# A nanobody against an actinomycete 2Fe-2S ferredoxin-type domain

The nanobody covers a surface made mostly of loops on a 2Fe-2S ferredoxin-type domain-containing protein from Actinomycetes. The site includes a cysteine-bearing loop, two phenylalanines, and both acidic and basic side chains. Every structure and binding outcome described here is computed rather than measured.

Target sequence: MPRFRLRRPEPAPAASSEGRFEVELRRSGRTVAVPPGVTVLDAIRARGVEIESMCRSGICGSCQTRVLAGRVEHRDGFLTEEERERFMTPCVSRAPAGERIVLDL

Starting nanobody: QVQLVESGGGLVQAGGSLRLSCAASGFTFSINRMHWYRQAPGKEREWVAAINAKTGGTHYADSVKGRFTISRDNAKNTVYLQMNSLKPEDTAVYYCNVMAIDDGDRVEHYWGQGTQVTVSA

Co-folded model of the target and the binder:
Amino acid sequence: MPRFRLRRPEPAPAASSEGRFEVELRRSGRTVAVPPGVTVLDAIRARGVEIESMCRSGICGSCQTRVLAGRVEHRDGFLTEEERERFMTPCVSRAPAGERIVLDL
Amino acid sequence: QVQLVESGGGLVQAGGSLRLSCAASGFTFSINRMHWYRQAPGKEREWVAAINAKTGGTHYADSVKGRFTISRDNAKNTVYLQMNSLKPEDTAVYYCNVMAIDDGDRVEHYWGQGTQVTVSA
């Protein structure tokens, strides 16, 4: 049986392999921050920008959105490699930490 | 003019089947995806099923998987939703949605007016 530790353990932060990045919404003129654990879709909708209802698992394609600039980490299961050059799925895909991507929204 | 015409809705007893159709016409650029959505009274609109117009790949919401089948007639730009083993919770207005991509890569969504499906206990 282990003895008392003299130091109280800090609460672990929520583990995430994701970083914070920014999304510029070109047509609505907004920029939103996307923190770890929050999807691009949810961050965009939290700012009042309309986007089609989604499966939220990257399988339906209804959220497919034109990418105007920036690097995307694609996590969807349905865009072709050619489509990924110009589109992303905000419900599952992200950008690298510190990146700024621009969407046609 | 772009038109989406849904049909096939109606009243059916639980355990029954319906087949919905959505005829898409008037598109001058490429249809990319076709979808079914539904909205029950007092609830948010819910995605149901999708078909990739180019590959034929299909996807379903968990709540309908195994009971509903989306399909497409490529020659007629018509999408179908075969709904089997219907439950009262499937009661909703069902909407067809078409996602098209224009020659500037702009994504456009088009919606039908909806067709009512009512499943009685």

Numbering is sequential along each chain and follows no antibody scheme. Target residues are labelled as such; all others belong to the binder. Initially, framework residue W47 lies against the cysteine loop, CDR1 reaches target F78 and E83, and CDR3 meets target Q64, R66, R86 and F87. Each trial mutates the template, meaning the best design so far.

## The CDR1 and CDR3 contacts

Trial 1 combines F29->G, at a position without stable contact, and V107->P, where valine rests on target F87. The variant's affinity is estimated to be higher than the starting design's, and it becomes the template. P107 keeps that contact and G29 makes none, while R45 loses its salt bridge to target E52. Proline may stiffen CDR3, but the contacts do not explain the gain.

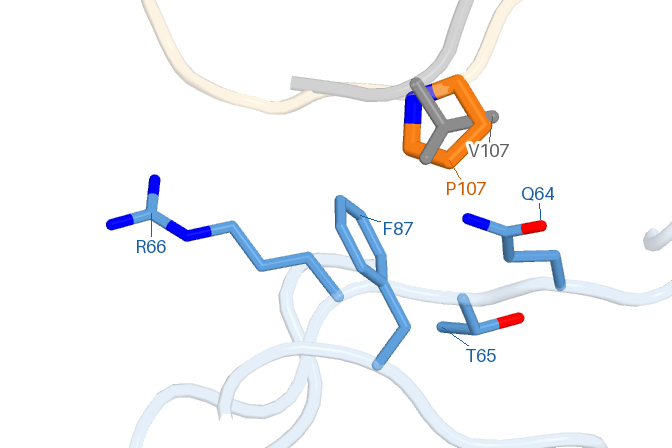
V107->P with target Q64, T65, R66 and F87, showing the old side chain in gray, the new in orange and target residues in blue. Here and below, any dashes link polar atoms that lie close in one sampled model; the text follows the consensus of the predictions, so the two can differ.

Trial 2 makes H35->I and D105->R. H35 touches target C60, while D105 lies against target R66 and F87 and forms a salt bridge with target R86. The variant shows poorer predicted binding and is set aside. It cannot be placed reliably on the target, though an arginine facing two others would plausibly be repelled.

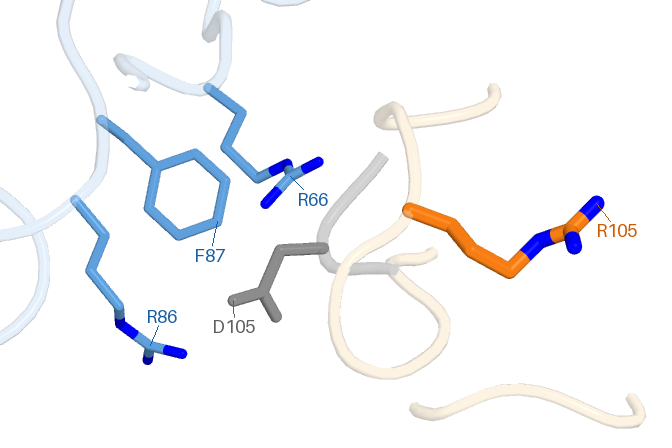
D105->R with target R66, R86 and F87.

Trial 3 pairs M99->N, where methionine contacts target Q64, with D105->I, at the partner of target R86. In brief, the prediction is far worse, and the template stays. Again no dependable binding arrangement emerges. Isoleucine cannot pair with arginine and asparagine offers less nonpolar surface than methionine, so either could contribute.

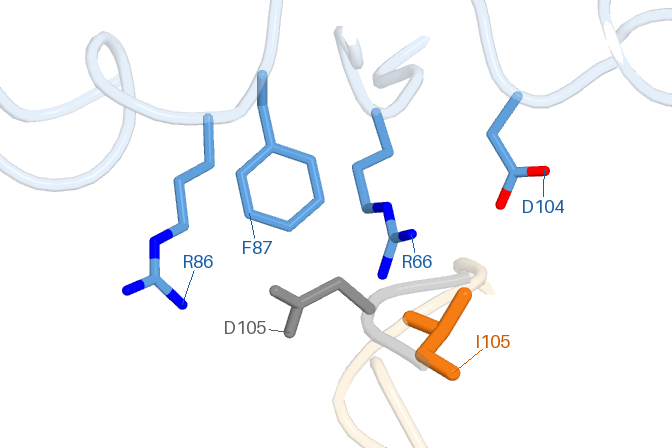
D105->I with target R66, R86 and F87.

Trial 4 introduces R33->S and N52->H. R33 contacts target F78 and pairs with target E83, which N52 only grazes. Estimated affinity is far higher than the template's, and both mutations are kept. S33 and H52 both touch target F78, and H52 also lies against target E83 and hydrogen-bonds to it. N32 gains a hydrogen bond to target Q64, and K54 a salt bridge to target E82. The smaller serine may make room for a ring that serves both aromatic and acidic neighbours.

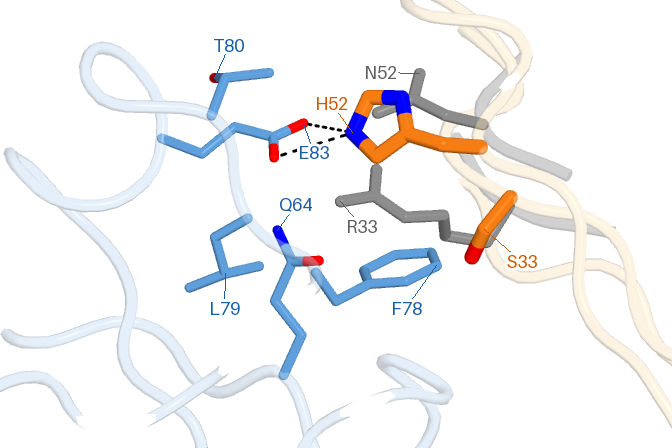
R33->S and N52->H with target Q64, F78 and E83.

## The charged edges and target Q64

Trial 5 makes I101->M, D105->G and R106->E. I101 touches target F87, D105 pairs with target R86, and R106 pairs with target D104 while lying near target R27. The variant shows much poorer computed binding and is dropped. M101 retains its contact, but G105 has no salt bridge. E106 pairs with target R66 yet sits near the like-charged target D104. One new ion pair probably cannot replace the two lost.

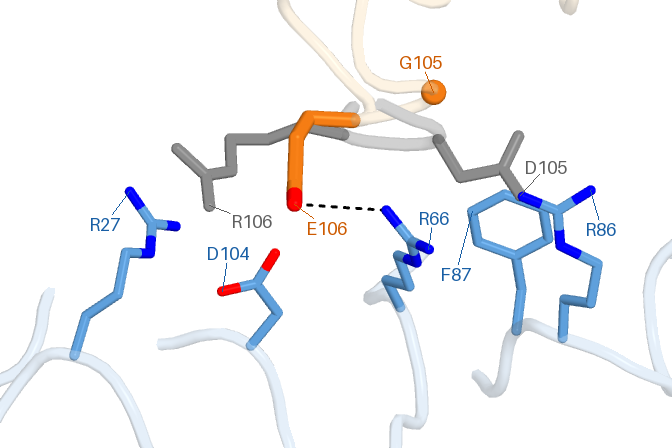
R106->E and D105->G with target R27, R66, R86 and D104.

Trial 6 tests K54->R and G104->Y. K54 pairs with target E82, and the G104 backbone hydrogen-bonds to target R66. In a word, the prediction is neutral, so the template stands. R54 only brushes target T80 and E82, while Y104 preserves the backbone bond. The lysine's salt bridge appears dispensable.

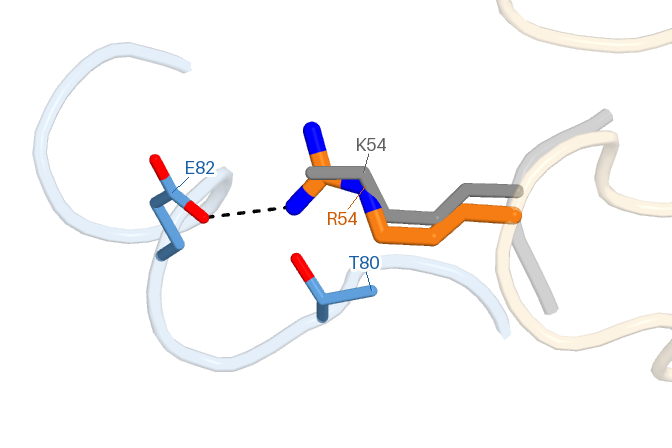
K54->R with target T80 and E82.

Trial 7 combines T55->D, where threonine grazes target T80, with P107->S, where proline rests on target F87. Affinity is estimated to be far below the template's, and neither is kept. D55 remains peripheral, while S107 trades the aromatic contact for a hydrogen bond to the backbone of target Q64. Losing proline's packing and rigidity may be costly, as may adding an acid near the target's glutamates.

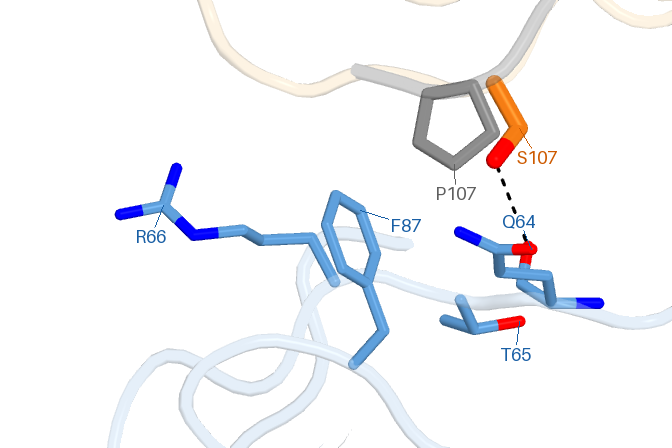
P107->S with target Q64 and F87.

Trial 8 makes N32->L and K54->R, replacing the partners of target Q64 and E82, respectively. The variant shows essentially unchanged predicted binding and is not adopted. Both new side chains make only glancing contact. P107 now reaches target Q64, and R106 loses its salt bridge. The displaced polar interactions seem to add little overall.

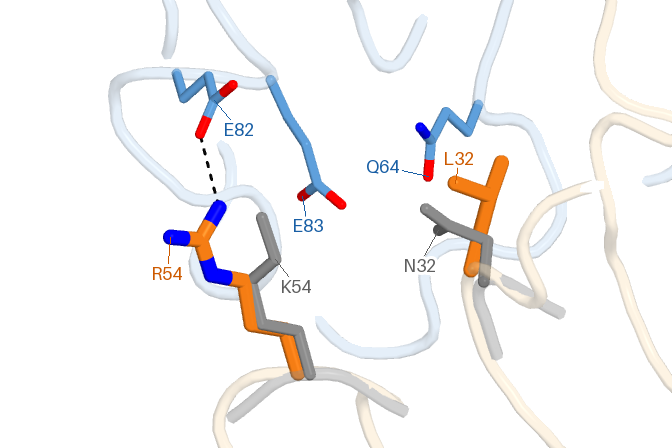
N32->L and K54->R with target Q64, E82 and E83.

## Around target F78

Trial 9 introduces N32->L, G57->L and M99->L. N32 and M99 contact target Q64, whereas G57 has no regular partner. The computed verdict is better, and all three enter the template. L32 grazes target Q64 and L99 lies against it. L57 and A50 now meet target F78, and hydrogen bonds form from H35 to target S62 and from H59 to the backbone of target G77, although R106 loses its salt bridge. Fuller burial of the phenylalanine is a plausible cause, but no mutation is isolated.

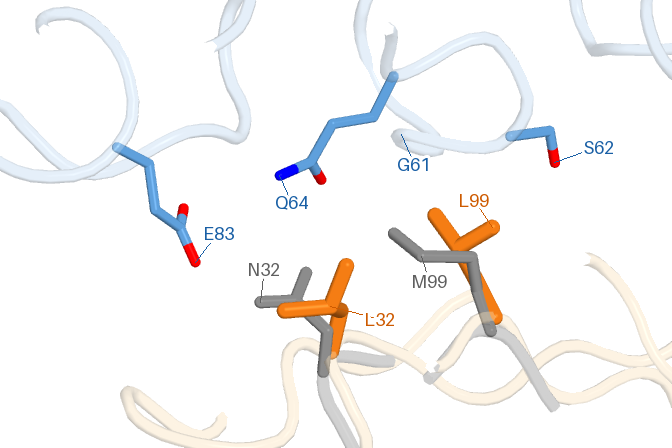
M99->L and N32->L with target S62, Q64 and E83.

Trial 10 tests S33->R and P107->L. S33 touches target F78, and P107 touches target Q64 and F87. Estimated affinity falls far below that of the template, which is retained. R33 hydrogen-bonds to target Q64 and L107 additionally reaches target T65, but the H35 and H59 hydrogen bonds disappear, as does the A50 contact with target F78. The larger side chains may push their neighbours out of position.

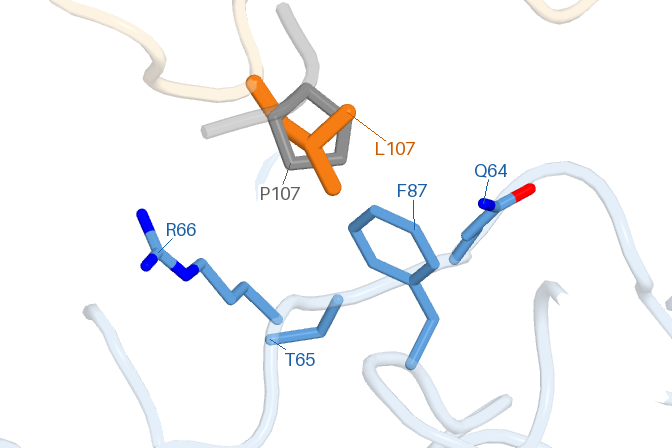
P107->L with target Q64, T65 and F87.

Trial 11 makes H59->N and H109->S. H59 contacts target I59, G77 and F78, while H109 contacts target E52 and S62. The variant shows about the same modelled binding, leaving the template in place. N59 touches target I59 and hydrogen-bonds to its backbone, and S109 only skims target E52. Neither histidine seems essential, although the new bond could mask a loss.

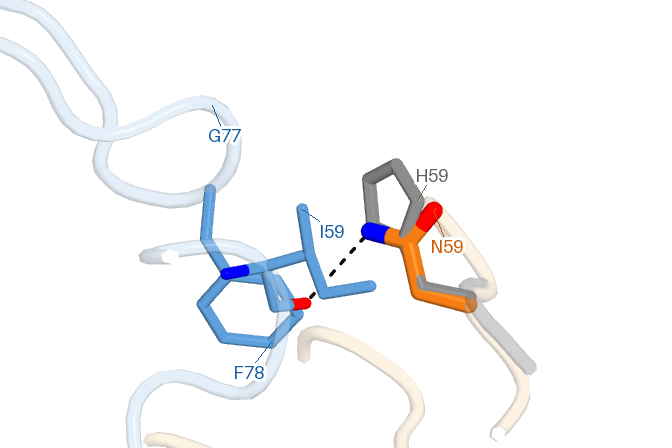
H59->N with target I59, G77 and F78.

Trial 12 pairs H52->R with L57->S. Both old residues lie against target F78, and H52 also bonds to target E83. Put briefly, the prediction is far worse, and both are discarded. R52 keeps contact with target F78 and forms a salt bridge with target E83, but S57 and A50 lose the aromatic ring, and H35 and Y37 each lose a hydrogen bond. Charge pairing apparently cannot make up for the disturbed fit.

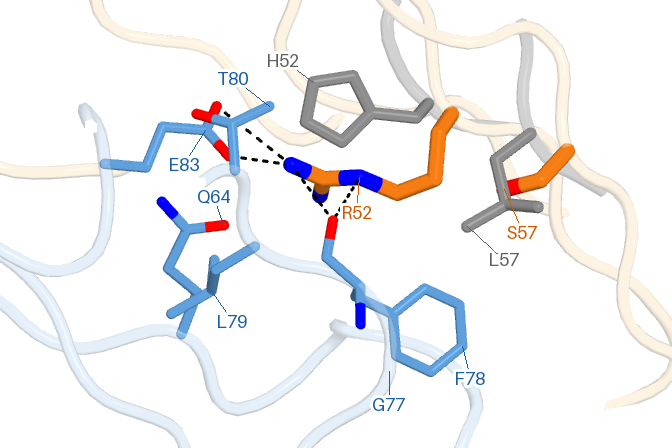
H52->R and L57->S with target G77, F78 and E83.

Trial 13 makes H52->K and D105->W, at the partners of target E83 and R86, respectively. Affinity is estimated to be far lower than the template's, so neither is retained. K52 pairs with target E83, while W105 spreads over target R66, R86 and F87, and H35 leaves target S62. Tryptophan's bulk probably cannot substitute for a negative charge, and lysine may fit less well than a ring.

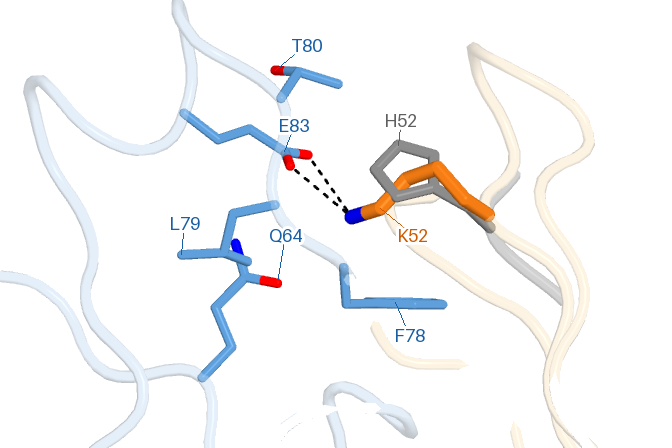
H52->K with target F78 and E83.

Trial 14 combines A50->V, H52->M and R106->D. A50 sits against target C60 and F78, H52 against target F78 and E83, and R106 against target R27 and D104. The variant shows much poorer predicted binding and is set aside. Its placement is uncertain, so crowding by valine, a missing hydrogen bond and repulsion from target D104 remain conjectures.

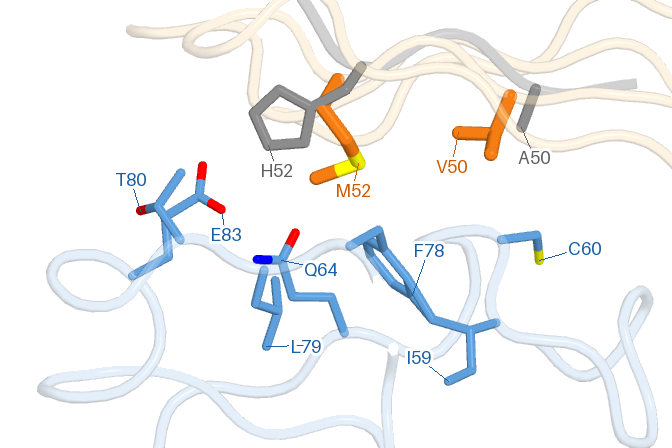
H52->M and A50->V with target C60, F78 and E83.

## Target F87 and the rim of the F78 patch

Trial 15 tests I101->L and G104->Y. In this template I101 only grazes target F87, and G104 has no persistent contact. In a word, the prediction is better, and both are carried forward. L101 settles against target F87, and the Y104 backbone bonds to target R66. R106 regains its salt bridge and Y37 meets target M54, although some hydrogen bonds elsewhere lapse. Leucine's branching may suit the ring better, but tyrosine could also help shape the loop.

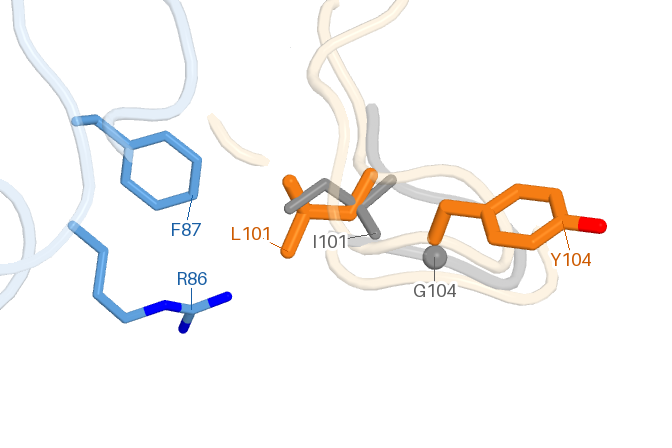
G104->Y and I101->L with target R86 and F87.

Trial 16 makes L101->P, where leucine touches target F87, and D105->S, where aspartate engages target R66 and R86. Estimated affinity is lower than the template's, and the variant is dropped. P101 has no lasting contact, and S105 merely brushes target R66 and F87. Losing both packing and a salt bridge likely explains the decline.

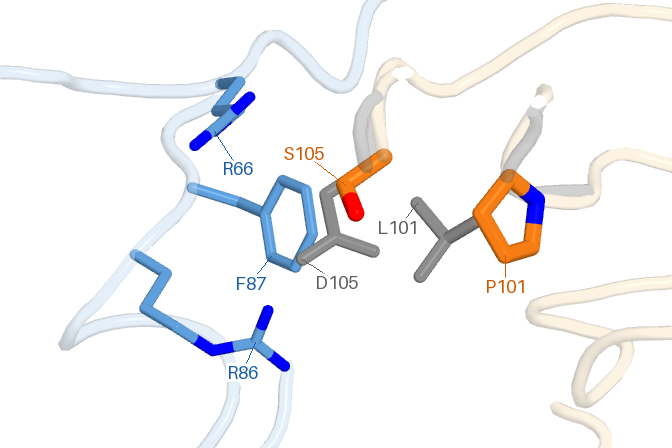
D105->S and L101->P with target R66, R86 and F87.

Trial 17 introduces L32->F and L57->R. L32 skims target Q64 and E83, and L57 rests on target F78. The variant shows poorer computed binding, and the template holds. F32 lies against target Q64, E83 and F87. R57 leaves the ring and bonds to the backbone of target G77, which H59 releases. The added packing seemingly fails to offset these losses.

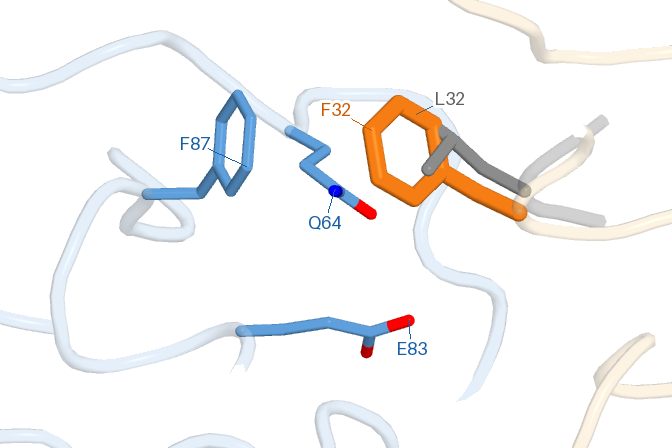
L32->F with target Q64, E83 and F87.

Trial 18 combines H59->W and D105->F. H59 bonds to the backbone of target G77, and D105 pairs with target R86. The predicted verdict is worse, and neither is kept. W59 touches target I59 and F78, and F105 touches target R66, but both polar interactions vanish. A50 and L57 also leave target F78, suggesting that tryptophan crowds them out.

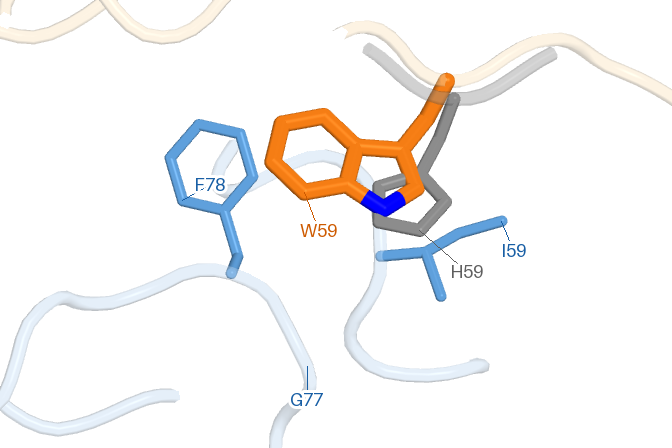
H59->W with target I59, G77 and F78.

## The interface as a whole

The best design comes from trial 15 and is predicted to bind far better than the start, with a confidently modelled interface. It carries F29->G, N32->L, R33->S, N52->H, G57->L, M99->L, I101->L, G104->Y and V107->P.

Final nanobody: QVQLVESGGGLVQAGGSLRLSCAASGFTGSILSMHWYRQAPGKEREWVAAIHAKTGLTHYADSVKGRFTISRDNAKNTVYLQMNSLKPEDTAVYYCNVLALDDYDRPEHYWGQGTQVTVSA

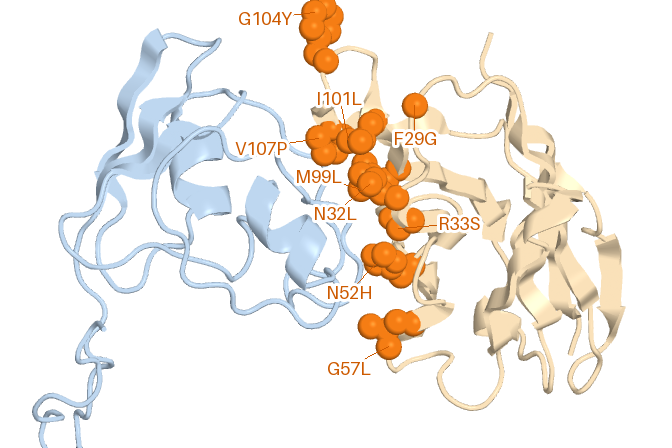
The final complex, with the target pale blue, the binder pale orange and side chains that differ from the start as orange spheres.

Because mutations always come in groups, individual preferences are inferences. The predictions favor surrounding target F78 with small side chains at 33 and 50, leucine at 57, and a histidine at 52 that also bonds to target E83. In CDR3 they favor L99, L101 and P107 against target Q64 and F87, aspartate at 105 for target R86, and arginine at 106 for target D104. Y37 and W47 cover the cysteine loop, though neither is varied, while positions 54 and 109 appear tolerant of the substitutions tried.

The predictions disfavor every variant that replaces D105, H52, R106 or P107, as well as those with arginine restored at 33 or a polar residue at 57. Extra bulk or a new salt bridge is not expected to help when it disturbs the packing around the two target phenylalanines.